# Designing a nanobody against a TonB family protein

The target is a TonB family protein from Kordiimonadales: MSFFKVSGLKHLSALAVAGVLAATTVGVPGAMADVGAWRKAMVKHIIDKHIYPRSAIQQEVEGTAKVRLTIDRAGTIVTYEIVEPTGQAILDETIPQMLDRMNPVPPPPDDVPDSNLTFVLPLSWRLQ

The starting nanobody, numbered sequentially along its chain: EVQLVESGGGLVQAGGSLRLSCVASGITISNGSTAWYRQPPGNERDWVATIWRESPSYADSVKGRFTVSRDNAKNTLYLQMNSLEPEDTATYYCWDFKNNIWGQGTLVTVSS

Modelled complex:
Amino acid sequence: MSFFKVSGLKHLSALAVAGVLAATTVGVPGAMADVGAWRKAMVKHIIDKHIYPRSAIQQEVEGTAKVRLTIDRAGTIVTYEIVEPTGQAILDETIPQMLDRMNPVPPPPDDVPDSNLTFVLPLSWRLQ
Amino acid sequence: EVQLVESGGGLVQAGGSLRLSCVASGITISNGSTAWYRQPPGNERDWVATIWRESPSYADSVKGRFTVSRDNAKNTLYLQMNSLEPEDTATYYCWDFKNNIWGQGTLVTVSS
Repeated sequence: MSFFKVSGLKHLSALAVAGVLAATTVGVPGAMADVGAWRKAMVKHIIDKHIYPRSAIQQEVEGTAKVRLTIDRAGTIVTYEIVEPTGQAILDETIPQMLDRMNPVPPPPDDVPDSNLTFVLPLSWRLQ
Repeated sequence: EVQLVESGGGLVQAGGSLRLSCVASGITISNGSTAWYRQPPGNERDWVATIWRESPSYADSVKGRFTVSRDNAKNTLYLQMNSLEPEDTATYYCWDFKNNIWGQGTLVTVSS
């Protein structure tokens, strides 16, 4: 005698946060849209490449990390540093895998100067 | 072949000290961020200390008692653990995040 078993599903909410971008360009319609569009593409790209391990979801492990990226004009990730880990190994070990999946990122527009091609990328693991 | 090998664990009385070593081969520790994590019995593996370039950082539970350091000539990461408490009992692991490599761990048991 078996009953229908209703499996509990946790909605996977991979929340990736866009990097900090210094964009002060005004009065240039295409330039404003270029930086804004680039930020949106970055956020979408990060979300699409995010990894929330099933075991971390099952254990209800959440966290936030900060990664400093350096990219080139083609969007290739040249180097990265984990500035602040989540503190949970099960999440922290996904960071190198996620960065490999994200490489290359969307190329930055020309009005982002070379000095701003190093930026901090917050990564979040939140259950919803 | 890339390996991280921890050593220096053992049984120690509360209040005692131990020095853990993590020897790397096949990679150069000085080129990346390396860290100590620990897994208490029946619990998750938690961060303990990181040395990024020359800047150490610590979990709140170990600040002032533990010191992380690196010897580039020996390609070795160290964890000096002082004023040990029973809750420091765990298997201690080193992790190199750029290569995503863990060591096999070394057991530390702190008895009261």

No experiment stands behind these structures or binding outcomes; all are computed predictions.

## CDR3 along the target's strand

The predicted consequence of Phe97Leu is weaker binding. In the starting design, Phe97 of the binder's CDR3 loop rests against the target's strand residues Tyr80, Glu81 and Ile82. With leucine, the complex cannot be placed reliably. Leucine is also hydrophobic, so the missing flat ring may be what matters.

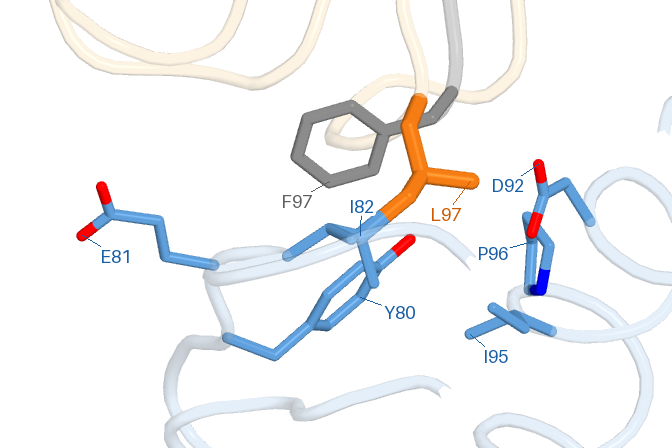
Phe97Leu near target Tyr80, Glu81, Ile82 and Pro96, with the old side chain gray, the new one orange and target residues blue. Each close-up shows one of several predicted models, with close polar atoms joined by dashes; the text follows the consensus of the predictions, so the two can differ.

Swapped into the starting design, Phe97Ile is predicted to impair binding. Again no dependable pose emerges. Isoleucine branches close to the backbone and probably covers the strand less well than a ring does.

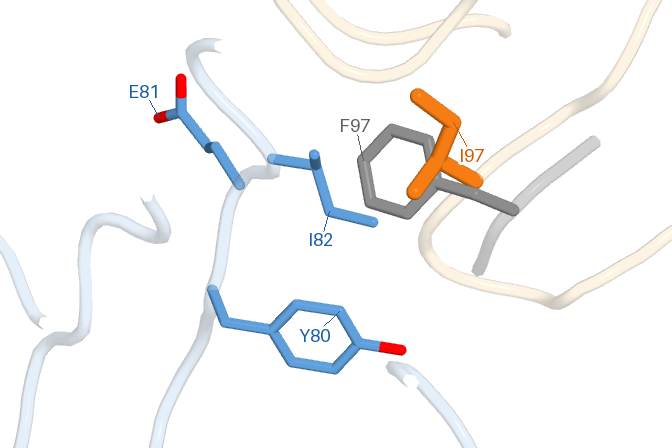
Phe97Ile beside target Tyr80, Glu81 and Ile82.

Following Phe97Tyr, the target is expected to be bound far better. Tyrosine keeps the packing on target Tyr80, Glu81 and Ile82 and adds a hydrogen bond to the Ile82 backbone. That bond, presumably from the new hydroxyl, seems to outweigh the loss of binder Asn100's contacts with target Glu93 and Pro96. This design becomes the current lead.

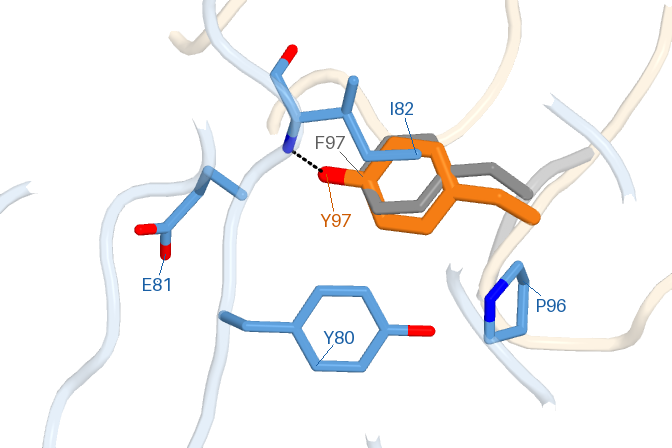
Phe97Tyr with target Tyr80, Glu81, Ile82 and Pro96.

Trp95Phe + Tyr97Ser + Lys98Glu, applied to the current lead, yields a much looser predicted binder, with no trustworthy pose. In the lead, Trp95 bridges the target's strand at Ile82 and its helix at Asp92, Glu93 and Pro96. Tyr97 covers the strand, and Lys98 hydrogen-bonds to the target's Tyr80 backbone. Shrinking two rings and reversing a charge could each hurt, so the blame cannot be assigned.

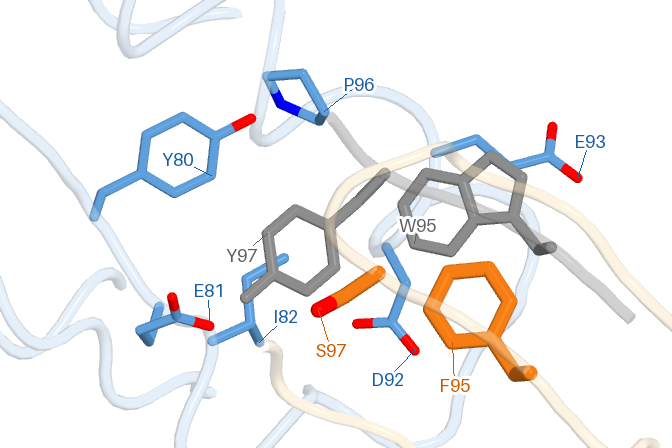
Trp95Phe and Tyr97Ser among target Tyr80, Glu81, Ile82, Asp92, Glu93 and Pro96.

With Lys98Leu, the modelled binder holds the target about as firmly. Leucine packs on target Tyr80 in place of lysine's hydrogen bond. Meanwhile, the backbone of binder Tyr97 bonds to Tyr80, and binder Asn100 regains target Pro96. The exchange looks even, suggesting that the positive charge is dispensable. The lead keeps Lys98.

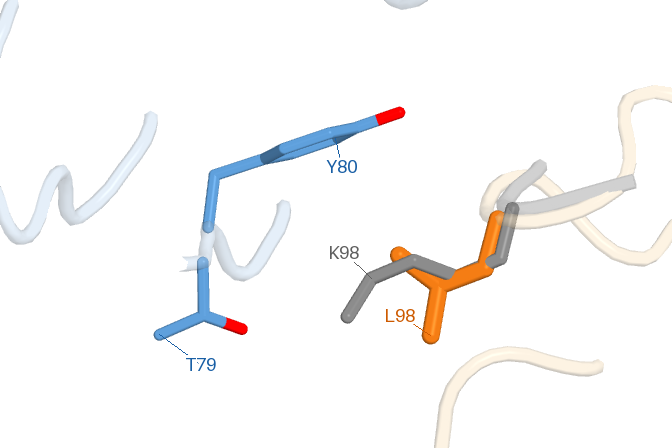
Lys98Leu next to target Thr79 and Tyr80.

## CDR2 and CDR3 across the strands and helix

The computed consequence of Trp52Leu + Tyr97Phe + Asn99Gly is stronger binding. In CDR2, Trp52 lies against target Arg68 and Glu81, whereas leucine lies against Glu81 and Val83, a suitably hydrophobic partner. Phe97 retains the strand packing but loses the bond to target Ile82, and binder position 99 has no lasting contact before or after. This comparison cannot apportion the gain, and all three replacements enter the current lead.

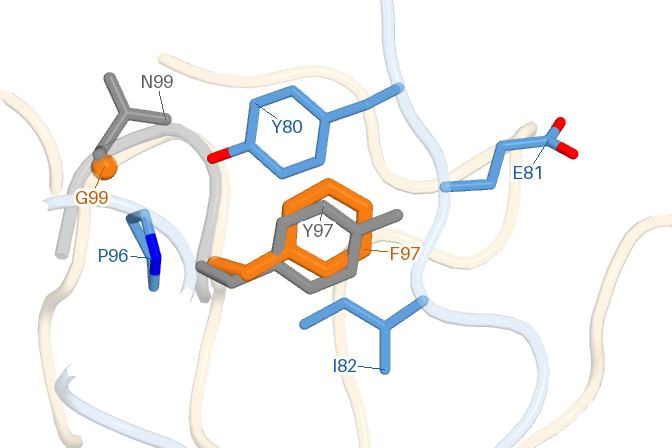
Tyr97Phe and Asn99Gly, shown with target Tyr80, Glu81, Ile82 and Pro96.

Swapped into the current lead, Trp95Ile severely impairs predicted binding and leaves the pose uncertain. Tryptophan's broad double ring reaches target Ile82, Asp92, Glu93 and Pro96 at once. Isoleucine is probably too small to span strand and helix in this way.

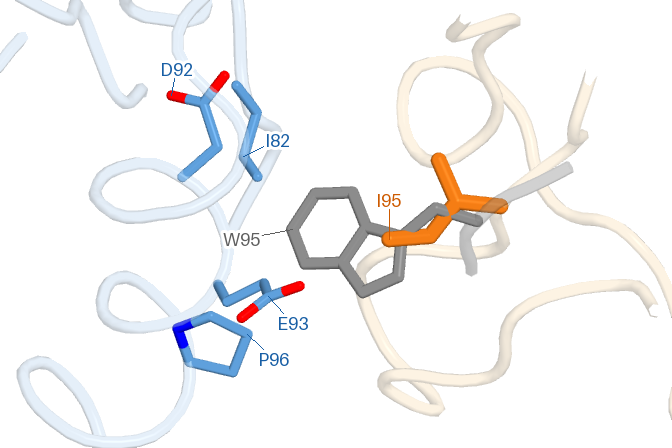
Trp95Ile amid target Ile82, Asp92, Glu93 and Pro96.

Following Leu52Tyr, the target is expected to be bound far worse than by the current lead. Leucine's fit against target Glu81 and Val83 gives way to an unresolved pose. A rigid ring may suit this spot less well, although tryptophan was accommodated earlier, so bulk alone is an incomplete explanation.

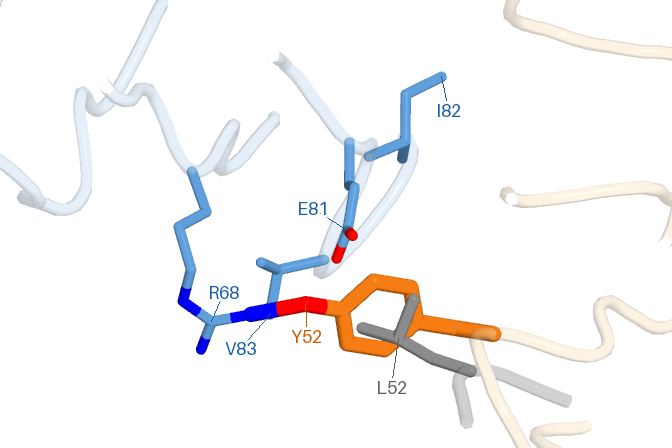
Leu52Tyr near target Arg68, Glu81, Ile82 and Val83.

Arg53His, applied to this binder, yields predicted binding comparable to the current lead's. The binder's Arg53 forms a salt bridge with target Glu81 but also sits near the like charge of target Arg68. Histidine, largely neutral, hydrogen-bonds to Glu81 instead. Giving up both an attraction and a repulsion plausibly cancels out, and Arg53 stays.

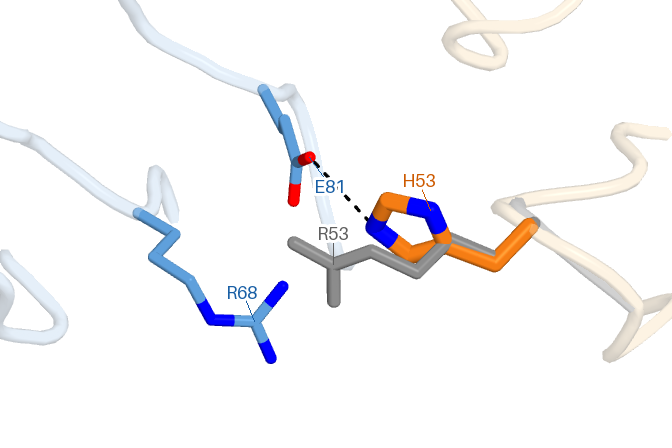
Arg53His with target Arg68 and Glu81.

## CDR3 beside the helix

With Asn100Asp, the modelled binder holds the target far less firmly. Asn100 rests on Pro96 of the target's helix, while the aspartate version has no reliable pose. The two side chains are nearly identical in shape, which points to charge: aspartate would be repelled by the target's nearby Glu93.

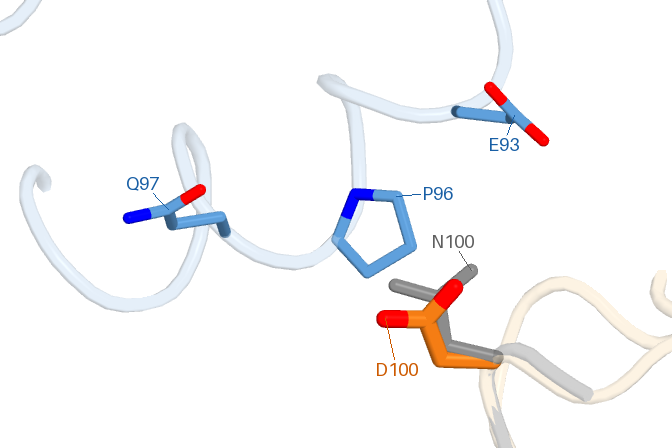
Asn100Asp beside target Glu93, Pro96 and Gln97.

The predicted consequence of Asn31Lys + Trp95Arg + Phe97Trp is greatly weakened binding, without a credible pose. Asn31, in the binder's CDR1, has no stable contact to lose, but Trp95 and Phe97 both pack on the target. Arginine might seem to suit the acidic helix, yet it sacrifices tryptophan's broad surface, and a larger ring at 97 may crowd the strand. Their separate effects remain unknown.

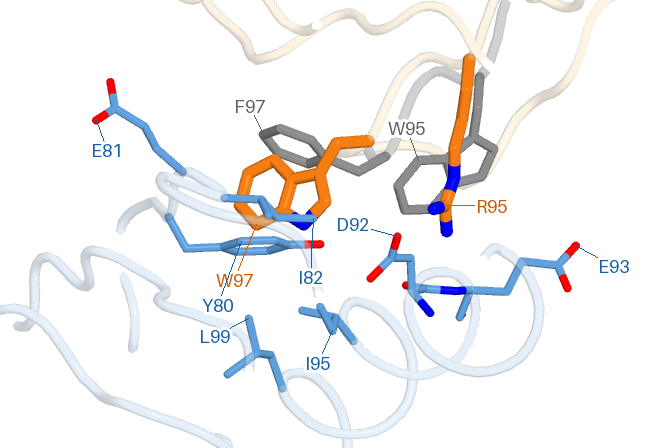
Trp95Arg and Phe97Trp laid onto the earlier design's pose, near target Tyr80, Glu81, Ile82, Asp92 and Glu93.

Swapped into the current lead, Phe97Leu impairs predicted binding, as it did at the start. This time a pose is available: leucine keeps target Tyr80, Glu81 and Ile82 and also reaches target Ile95 and Pro96, while the binder's framework Trp102 stops packing on target Glu93. Touching more residues need not mean fitting better, and the ring may seat the loop more favorably.

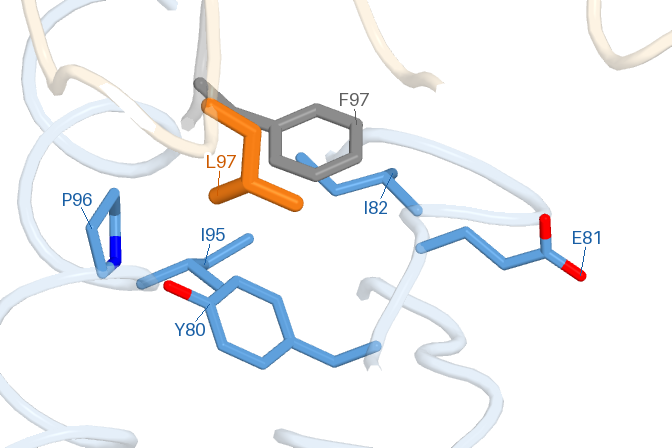
Phe97Leu among target Tyr80, Glu81, Ile82, Ile95 and Pro96.

Following Asn100Leu, the target is expected to be bound worse than by the current lead. Leucine touches target Pro96 as asparagine does, but the surrounding contacts shift. Binder Phe97 gains target Asp92 and Pro96, and binder Lys98 packs on target Tyr80, while binder Trp95 loses target Ile82, Asp92 and Pro96. The new packing apparently fails to repay that loss.

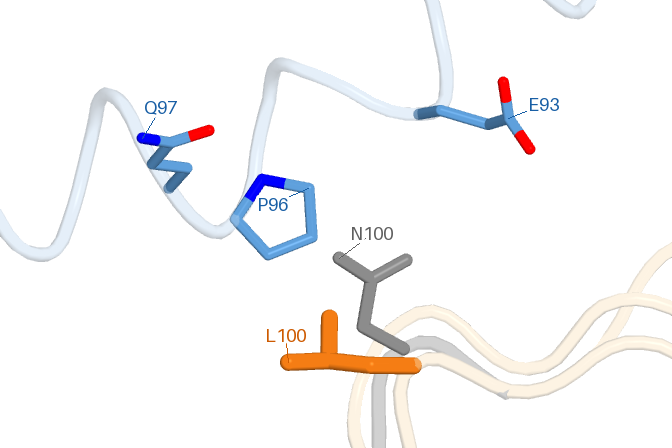
Asn100Leu against target Glu93, Pro96 and Gln97.

Phe97Tyr, applied to this binder, yields a tighter predicted complex. The ring still covers target Tyr80, Glu81 and Ile82, and the hydrogen bond to the Ile82 backbone returns. The same replacement has now helped in two backgrounds, suggesting that the earlier triple replacement improved despite losing the hydroxyl. Tyr97 joins Leu52 and Gly99 in the current lead.

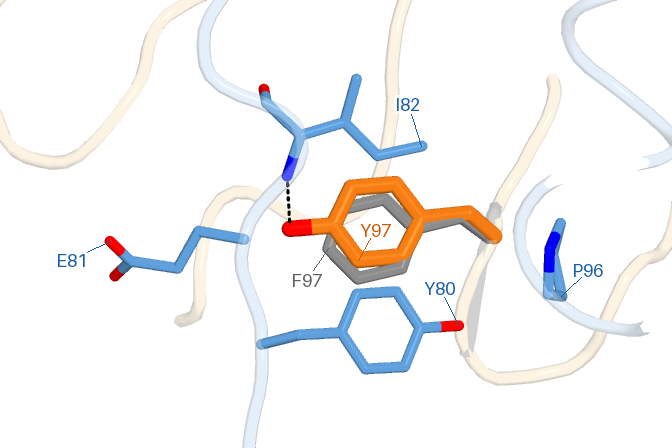
Phe97Tyr alongside target Tyr80, Glu81, Ile82 and Pro96.

## The flanking positions in CDR2 and CDR3

With Leu52Trp, the modelled binder holds the target far less firmly. Leucine's packing on target Glu81 and Val83 is replaced by no convincing pose. This isolates position 52 and supports leucine in the present background. Earlier designs with Asn99 did accommodate Trp52, and the contacts do not explain why it fares so poorly alongside Gly99.

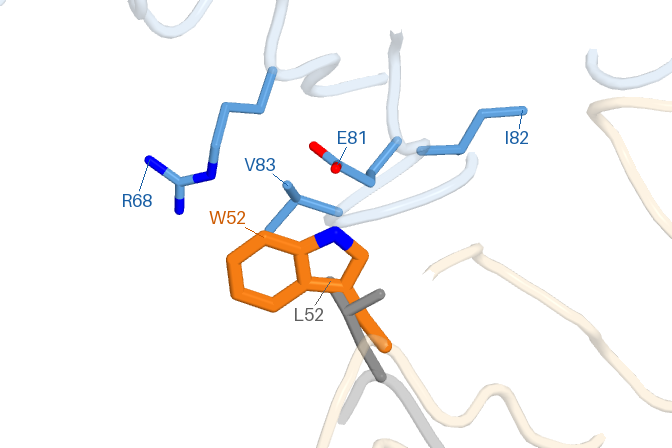
Leu52Trp near target Arg68, Glu81, Ile82 and Val83.

The computed consequence of Asn100Gly is essentially preserved binding. Asn100 only grazes target Glu93 and Pro96, and glycine makes no persistent contact. Binder Tyr97 trades target Tyr80 for target Asp92, Ile95 and Pro96, while binder Trp95 loses target Ile82 and Asp92. Tyr97 may be compensating, and the asparagine side chain seems to contribute little. The lead nonetheless retains Asn100.

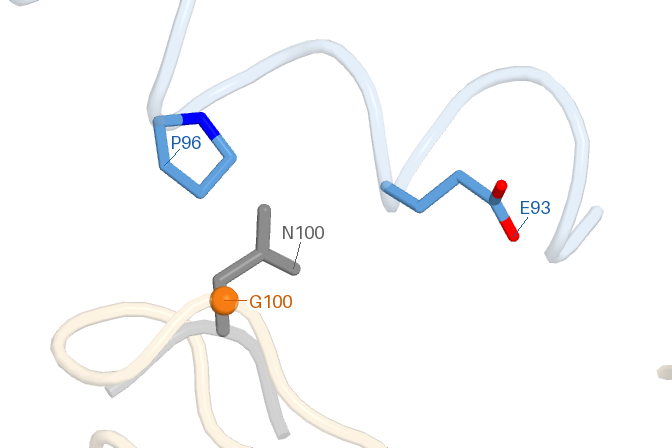
Asn100Gly with target Glu93 and Pro96.

Swapped into the current lead, Asn100Asp sharply impairs predicted binding, again leaving no reliable pose. Asparagine's light touch on target Glu93 and Pro96 can be given up, as glycine shows, so the likely problem is the negative charge brought toward an acidic helix. Even a position that adds little can do harm.

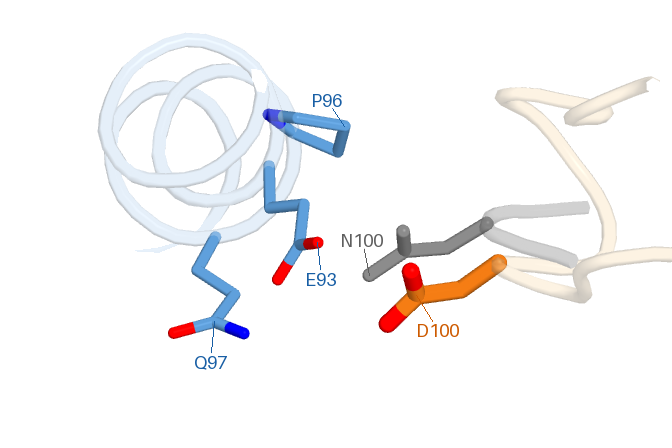
Asn100Asp near target Glu93, Pro96 and Gln97.

## The whole interface

The best design carries Trp52Leu + Phe97Tyr + Asn99Gly. It is predicted to bind far better than the starting nanobody, with a confidently modelled interface.

Its sequence is: EVQLVESGGGLVQAGGSLRLSCVASGITISNGSTAWYRQPPGNERDWVATILRESPSYADSVKGRFTVSRDNAKNTLYLQMNSLEPEDTATYYCWDYKGNIWGQGTLVTVSS

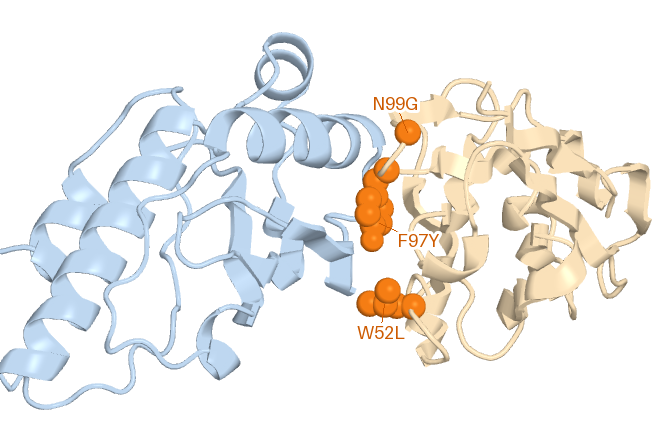
The final complex, with the target pale blue, the binder pale orange and side chains that differ from the start as orange spheres.

The predictions favor two aromatic anchors in CDR3: Trp95 spanning the target's strand and helix, and Tyr97 covering target Tyr80, Glu81 and Ile82 while bonding to the Ile82 backbone. In CDR2, they favor leucine at 52 against target Glu81 and Val83, and either arginine or histidine at 53 to engage Glu81. Binder position 98 accepts lysine or leucine, and 100 accepts asparagine or glycine. Gly99 is carried along without evidence of a benefit of its own.

The binder's framework supplies the rest, although no replacement tests it. Tyr37 hydrogen-bonds to target Asp92 and Trp102 to target Glu93, while Arg45 and Trp47 pair backbone to backbone with target Ala89 and Gly87, respectively.

In the binder, the predictions argue against giving up tryptophan at 95, aliphatic side chains at 97, large rings at 52 alongside Gly99, and leucine or especially aspartate at 100, beside the target's acidic helix.